An aspartate on a helix of this target, an ArsR family transcriptional regulator from Natrialbaceae, sits against the backbone of an antibody loop and hydrogen bonds along it. The antibody is an Fv, with VH and VL each numbered sequentially. All structures and binding changes here are computed predictions, unconfirmed by measurement.

Target: MSSDEMLAHLSPSARLVYLALEDADRPLTKQEIADRTYSKTRSVTKGISDLRDVDLIDSQLDLEDNRYRRYSLEKL

Starting design: VH: QVQLQQSGTELKKPGASVKISCKATGYPSKGQLIEWIKQRPGHGLEWIGEIGRRGSIINYNENFKGKATFTANTSSNTVYMQLSSLTSEDSAVYYCARLVIRKGGTYWGQGTLVTVSA VL: DIVMTQSQKFMSTSVGDRVSVTCKASQNVYSALAWYQEKPGQSPKTLIYSASNRFSGVPDRFTGSASGTDFTLTITNVQSEDLAEYFCQQLYVGPYTFGGGTKLEIK

That aspartate is target D53, and the loop is CDR-H2, through VH R54, S56 and I57. Nearby, VH R53 and K30 form salt bridges with target D55 and E74, respectively. VH L33 and I101 cover target V54, while VL meets target E5 and H9.

The first mutant makes three VH replacements: Q to N at position 32, K to T at position 103 and G to E at position 105. VH Q32 grazes target D53 and V54, VH K103 grazes target M1, and VH G105 has no lasting contact. The predicted binding call for the set is a gain, making it the current lead. VH N32 keeps the same light touch, the other two have no stable contact, and VH L33 and E50 let go of target H9. The contacts do not explain the gain, and no single replacement can take credit.

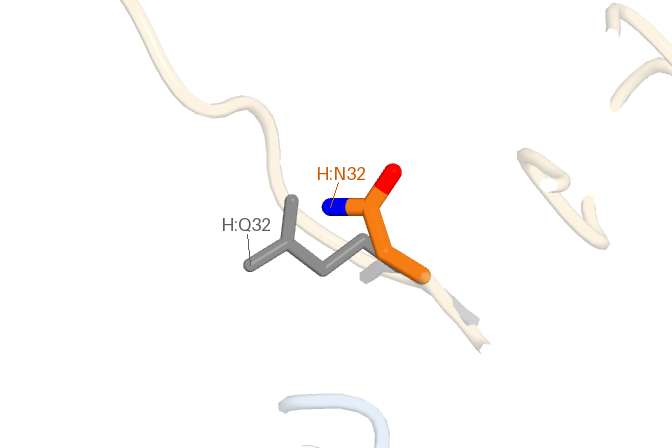
VH Q to N at position 32, with the old side chain gray and the new orange; target residues, blue in close-ups, are too distant to appear. The close-ups each come from a single predicted structure, whose polar contacts are dashed; the text counts only contacts that most of the models share.

The next mutant combines VH N to R at position 32, VH E to G at position 105 and VL A to S at position 32. VH N32 brushes target D53 and V54, while neither VH E105 nor, in this lead, VL A32 holds a contact. This variant is predicted to bind much worse and is dropped. VL S32 hydrogen bonds to target E5 and VH R32 stays marginal, so the contacts offer no clear cause.

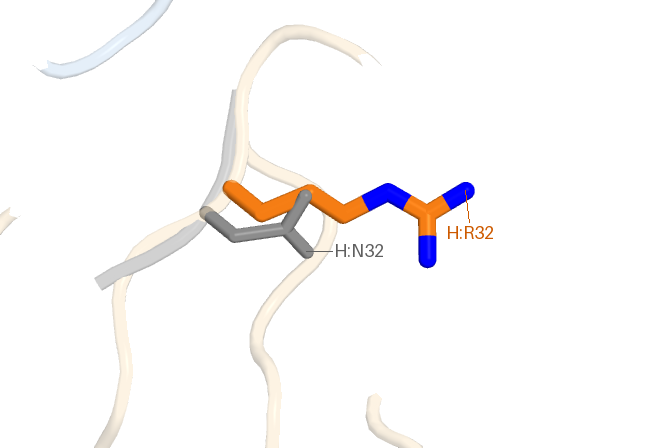
VH N to R at position 32, with no target residue near enough to draw.

VH I to Y at position 57 replaces a residue that rests on target D50 and D53 and bonds to D53 through its backbone. The computed takeaway is that binding deteriorates sharply. The tyrosine reaches target H9, L10 and S11, but VH R54 loses its backbone bond to target D53, and VH S56 loses contacts too. The larger ring probably gains its reach by unseating the loop.

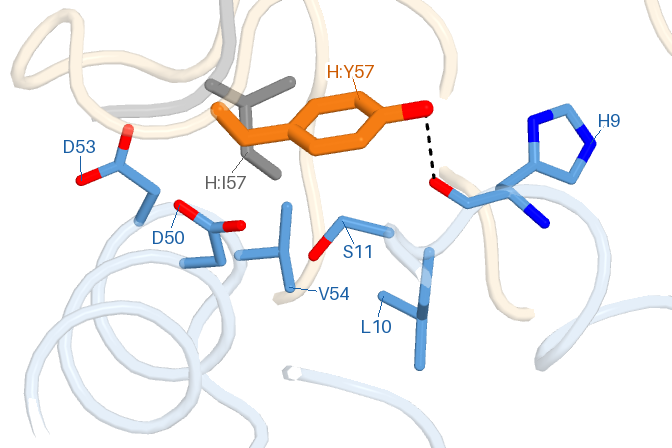
VH I to Y at position 57, among target H9, L10, S11, D50 and D53.

VL A to S at position 32 now comes alone, replacing an alanine with no stable contact. The change increases predicted affinity and joins the current lead. The serine hydrogen bonds to target E5, while VL Y30 and Y92 settle against target E5 and A8, respectively. A small hydroxyl seems to suit the carboxylate without crowding it. The earlier loss involving this serine therefore probably depends on the accompanying VH replacements.

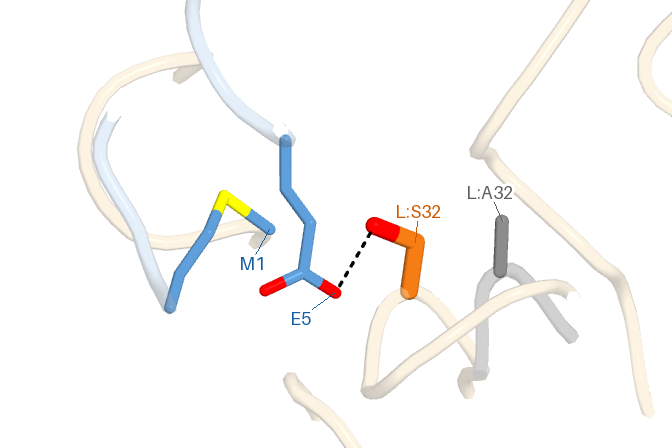
VL A to S at position 32, beside target M1 and E5.

VH G to L at position 52 adds a side chain where glycine only skims target D53. According to the prediction, it makes the binder far worse at holding the target. No reliable bound structure emerges, so new contacts are unknown. The loop may need the space or the backbone freedom that glycine provides.

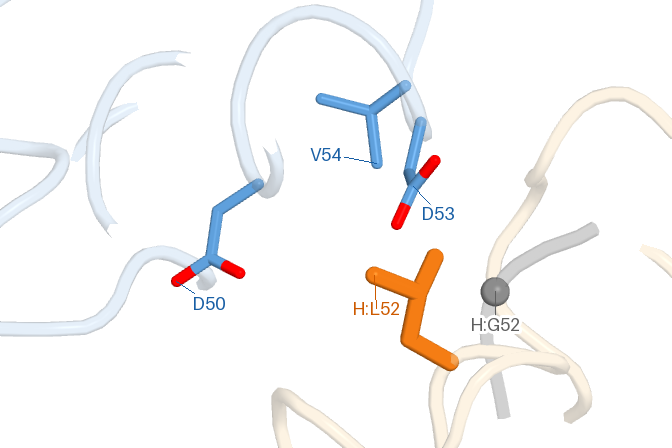
VH G to L at position 52, near target D50, D53 and V54.

VL S to Y at position 32 exchanges the serine that hydrogen bonds to target E5. It greatly weakens modelled binding. The tyrosine lies against E5 without that bond, and VL Y30 and the backbone of VL S31 lose their contacts with the same glutamate. A hydroxyl at the end of a bulky ring is probably too far out to do the serine's job.

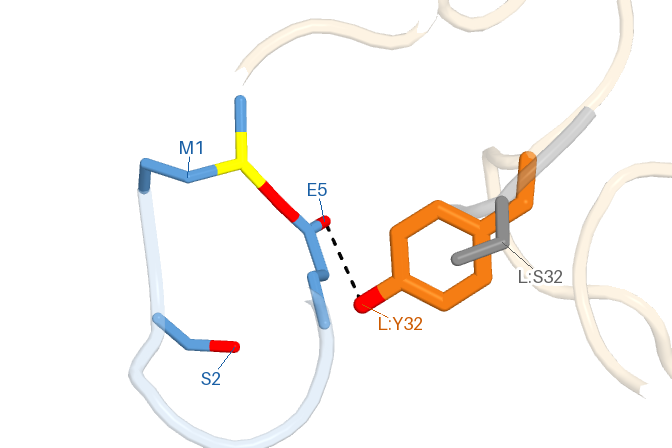
VL S to Y at position 32, with target M1, S2 and E5.

Three VH replacements come together: L to F at position 33, G to N at position 55 and R to G at position 102. The old residues, in order, rest on target V54, graze target D53 and lean on target L76. The computed binding call is a large loss. The complex cannot be modelled with confidence. Added bulk, altered loop flexibility or the missing arginine could each contribute.

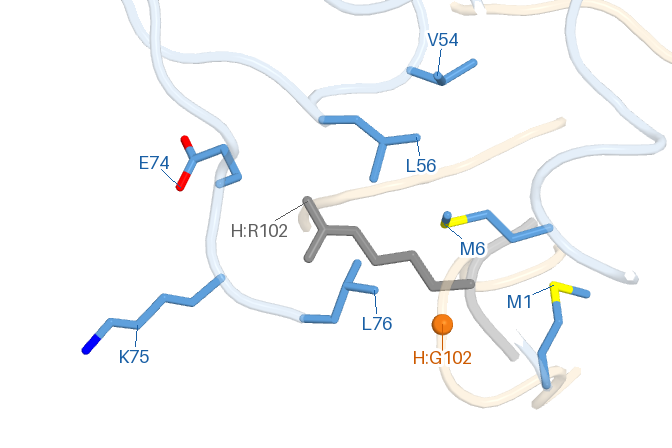
VH R to G at position 102, with target M6, L56 and L76 among the surrounding residues.

VH L to E at position 33 puts an acid in place of the leucine against target V54. This variant is expected to bind worse. The glutamate still touches V54, so the likely cost is chemical: a carboxylate gives up water to sit beside a nonpolar side chain, on an already acidic surface.

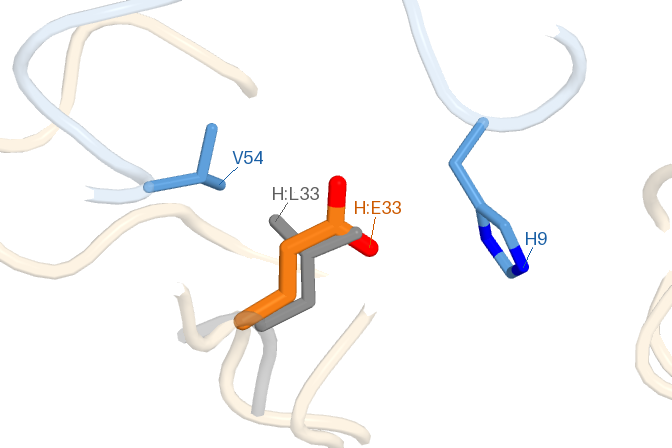
VH L to E at position 33, beside target H9 and V54.

Another mutant carries VH S to K at position 56, VH I to S at position 101 and VL Y to A at position 30. VH S56 hydrogen bonds with target K46, S49, D50 and D53, VH I101 covers target M6, H9 and V54, and VL Y30 flanks target E5. The takeaway from the prediction is that binding deteriorates severely. No dependable complex results. Polar and nonpolar contacts are both put at risk, and their effects cannot be separated.

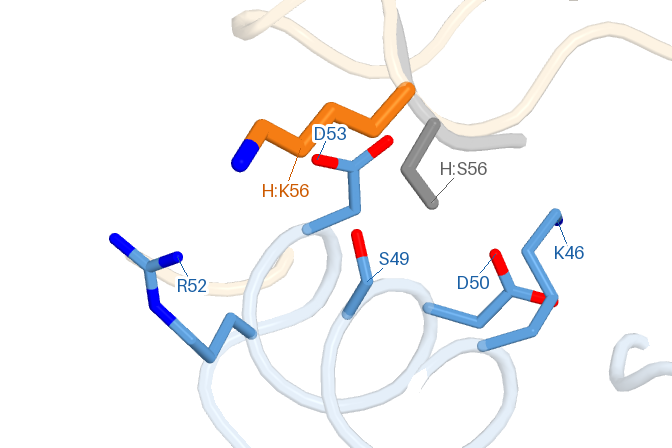
VH S to K at position 56, laid onto the earlier design's pose beside target K46, S49, D50 and D53.

VH L to F at position 33 returns with VH R to K at position 54 and VL Y to S at position 92. VH L33 touches target V54, and VL Y92 touches target A8. VH R54 bonds to target D53 and, despite their like charges, lies along target R52 and bonds to its backbone. Together the changes sharply decrease predicted affinity. VH F33 adds contact with target H9, but VH K54 leaves target R52, VL S92 hardly reaches target A8, and VL S31 releases target E5. These scattered losses plausibly outweigh the additions.

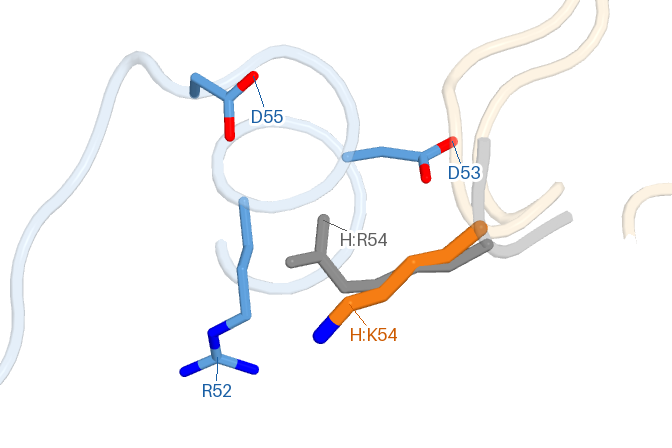
VH R to K at position 54, with target R52, D53 and D55.

The next mutant changes VH alone: N to A at position 32, R to Q at position 54 and T to V at position 103. VH R54 engages target R52 and D53, whereas VH N32 only brushes target D53 and V54, and VH T103 target M1. According to the prediction, the binder becomes worse at holding the target. The alanine and valine remain peripheral, VH Q54 keeps only the backbone bond to target D53, and VL Y30 leaves target E5. Arginine's contact with target R52 may be worth the repulsion, though no mutant isolates it.

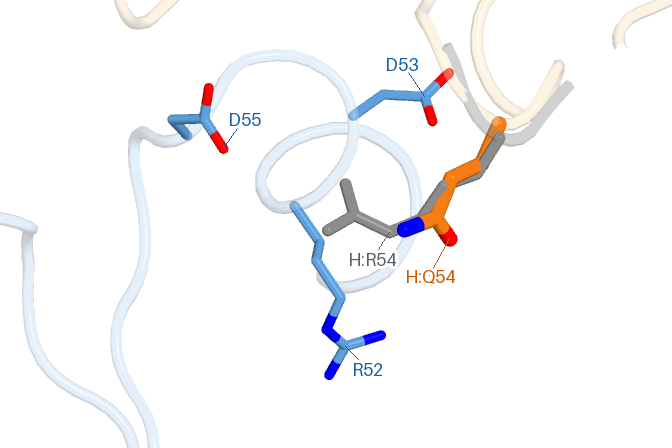
VH R to Q at position 54, with target R52, D53 and D55.

VH I to N at position 57 puts a polar side chain where isoleucine lies over target D50 and D53. It weakens predicted binding by a wide margin. The asparagine bonds to the backbone of target D50 but leaves D53, and VH S56 loses target K46 and S49. As with tyrosine, new contacts appear while established ones break, suggesting that isoleucine's shape keeps the loop in register.

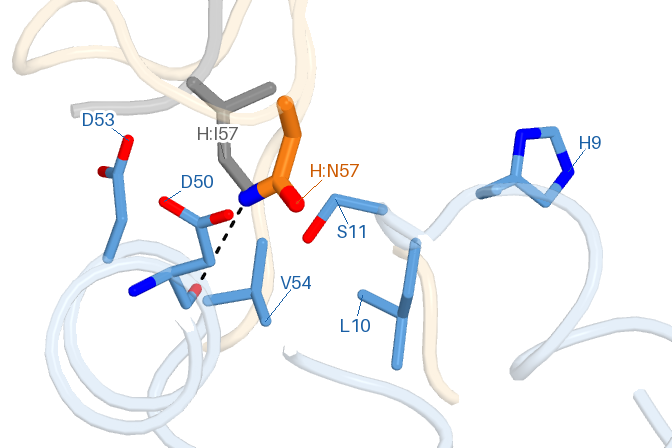
VH I to N at position 57, among target H9, L10, D50, D53 and V54.

VH G to R at position 52 and VH S to K at position 56 accompany VL S to F at position 32. The glycine skims target D53, the VH serine bonds to target K46, S49, D50 and D53, and the VL serine bonds to target E5. The predicted call is a large loss. There is no trustworthy structure to inspect, but crowding is plausible when three small residues all become large.

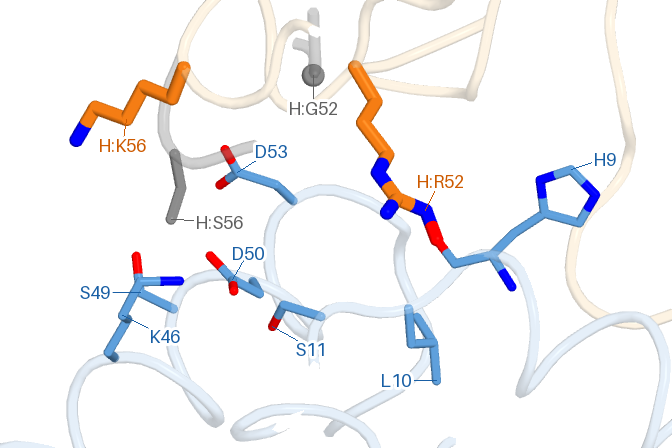
VH S to K at position 56 and G to R at position 52, near target K46, S49, D50 and D53.

VH I to K at position 57 brings a positive charge to the isoleucine's place on target D50 and D53. This variant is computed to bind much worse, and it finds no convincing placement. Nearby acids are apparently not enough to favor lysine. Together with tyrosine and asparagine, it points to a need for a compact, branched, nonpolar side chain.

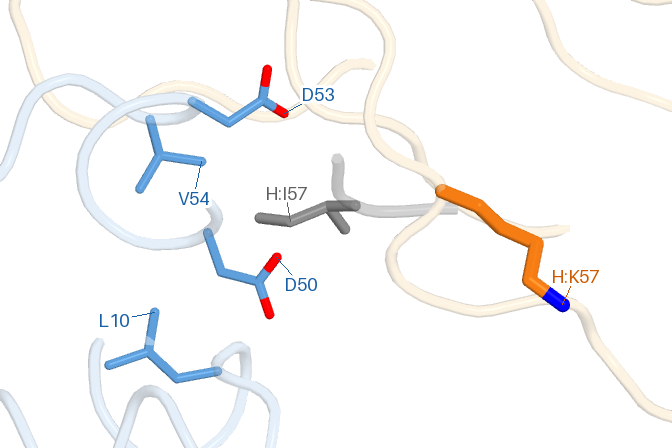
VH I to K at position 57, with target L10, D50, D53 and V54.

VH V to N at position 100 alters a CDR-H3 residue with no persistent target contact. The takeaway is that predicted binding improves, and the replacement enters the current lead. The asparagine just reaches target M1, while VH R102 comes away from target L76. These contacts do not explain the gain, though a shift in the loop's preferred shape is possible.

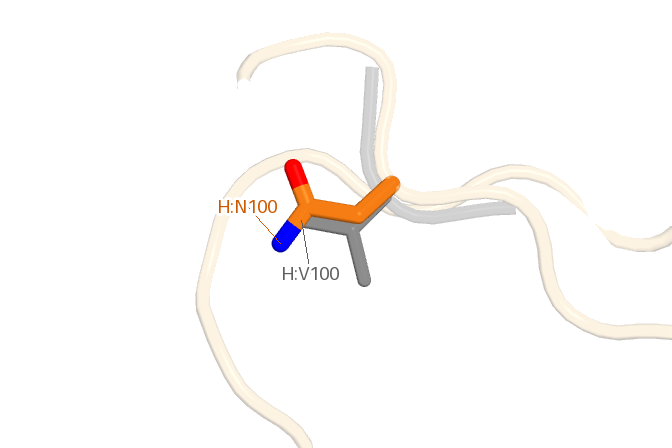
VH V to N at position 100, with no target residue near enough to draw.

VL Y to F at position 92 removes the hydroxyl from a ring that now rests on target E5 and A8. The change leaves computed affinity about the same and is not kept. Phenylalanine makes the same contacts, so the ring appears to matter more than its hydroxyl.

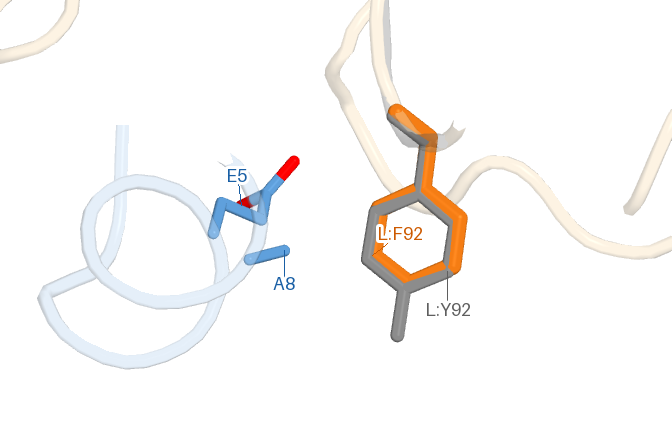
VL Y to F at position 92, beside target E5 and A8.

VL S to R at position 32 replaces a serine now bonded to target E5 through both backbone and side chain. According to the prediction, it makes the binder worse at holding the target. The arginine touches E5 and hydrogen bonds to target H9, but forms no salt bridge. VL Y30 and S31 lose contacts with target E5, and VL L91 loses its bond to target H9. Like tyrosine, it probably displaces its neighbors, despite the complementary charge.

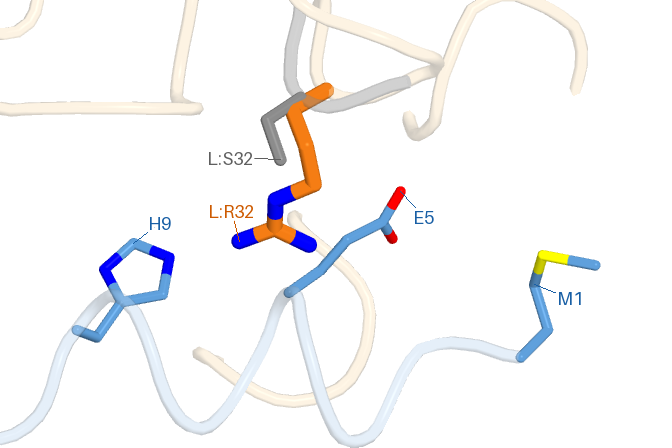
VL S to R at position 32, with target M1, E5 and H9.

VH P to T at position 28 comes with VL F to H at position 55 and VL Y to F at position 92. Of the old residues, only VL Y92 has steady contacts, with target E5 and A8. The set has essentially no effect on predicted binding, so the current lead stays. VH T28 and VL H55 remain off the interface, which may explain their tolerance. VL F92 keeps only target A8 and VL Y96 slips off target H9, at no evident net cost.

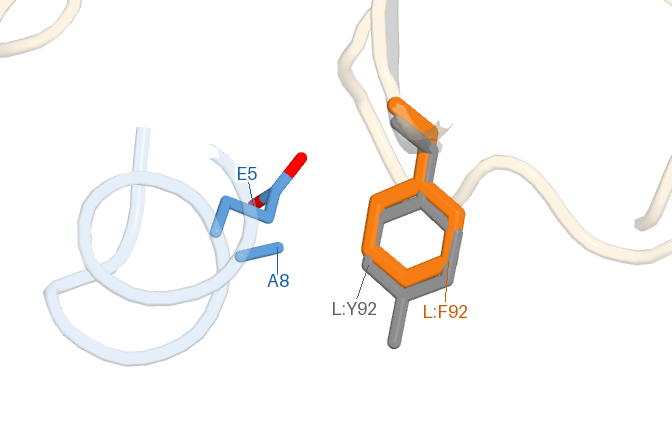
VL Y to F at position 92 in the triple mutant, beside target E5 and A8.

The best design overall carries VH Q to N at position 32, V to N at position 100, K to T at position 103 and G to E at position 105, plus VL A to S at position 32. It is predicted to bind far better than the starting design, and its interface is modelled with confidence.

Final design: VH: QVQLQQSGTELKKPGASVKISCKATGYPSKGNLIEWIKQRPGHGLEWIGEIGRRGSIINYNENFKGKATFTANTSSNTVYMQLSSLTSEDSAVYYCARLNIRTGETYWGQGTLVTVSA VL: DIVMTQSQKFMSTSVGDRVSVTCKASQNVYSSLAWYQEKPGQSPKTLIYSASNRFSGVPDRFTGSASGTDFTLTITNVQSEDLAEYFCQQLYVGPYTFGGGTKLEIK

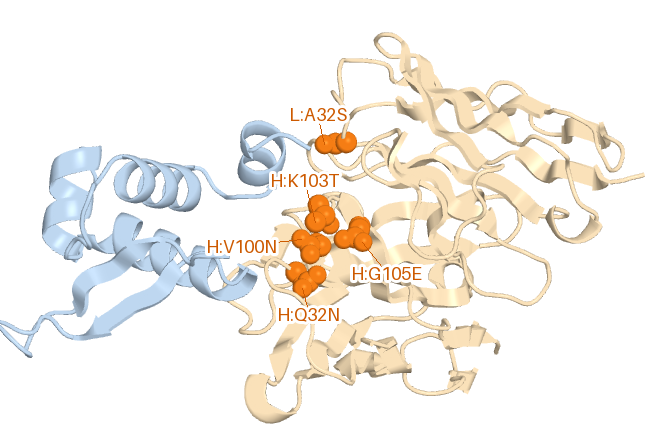
The final complex, with the target pale blue, the binder pale orange and side chains that differ from the start as orange spheres.

The predictions favor a binder that fits its CDR-H2 backbone closely around target D53, with glycine at VH 52, isoleucine at VH 57 and a small hydrogen bonding residue at VH 56. The case for that serine, as for VH R54 and I101, rests on contacts and combined mutants. Target V54 is best covered by nonpolar side chains such as VH L33 and I101. Basic residues at VH 30 and 53 keep their salt bridges to target E74 and D55, though neither is varied.

On the VL side, the predictions favor serine at position 32, joining VL S31 in bonding to target E5. Aromatic rings at VL 30, 92 and 96 line target E5, A8 and H9, and tyrosine or phenylalanine serves at VL 92. Asparagine at VH 100 is favored despite little contact, so the edge of CDR-H3 deserves exploration. The changes to avoid are bulk at VH 52 or VL 32, an acid at VH 33, and aromatic, polar or charged replacements at VH 57. Although the site is acidic, the predictions favor preserving its close fit over adding positive charge.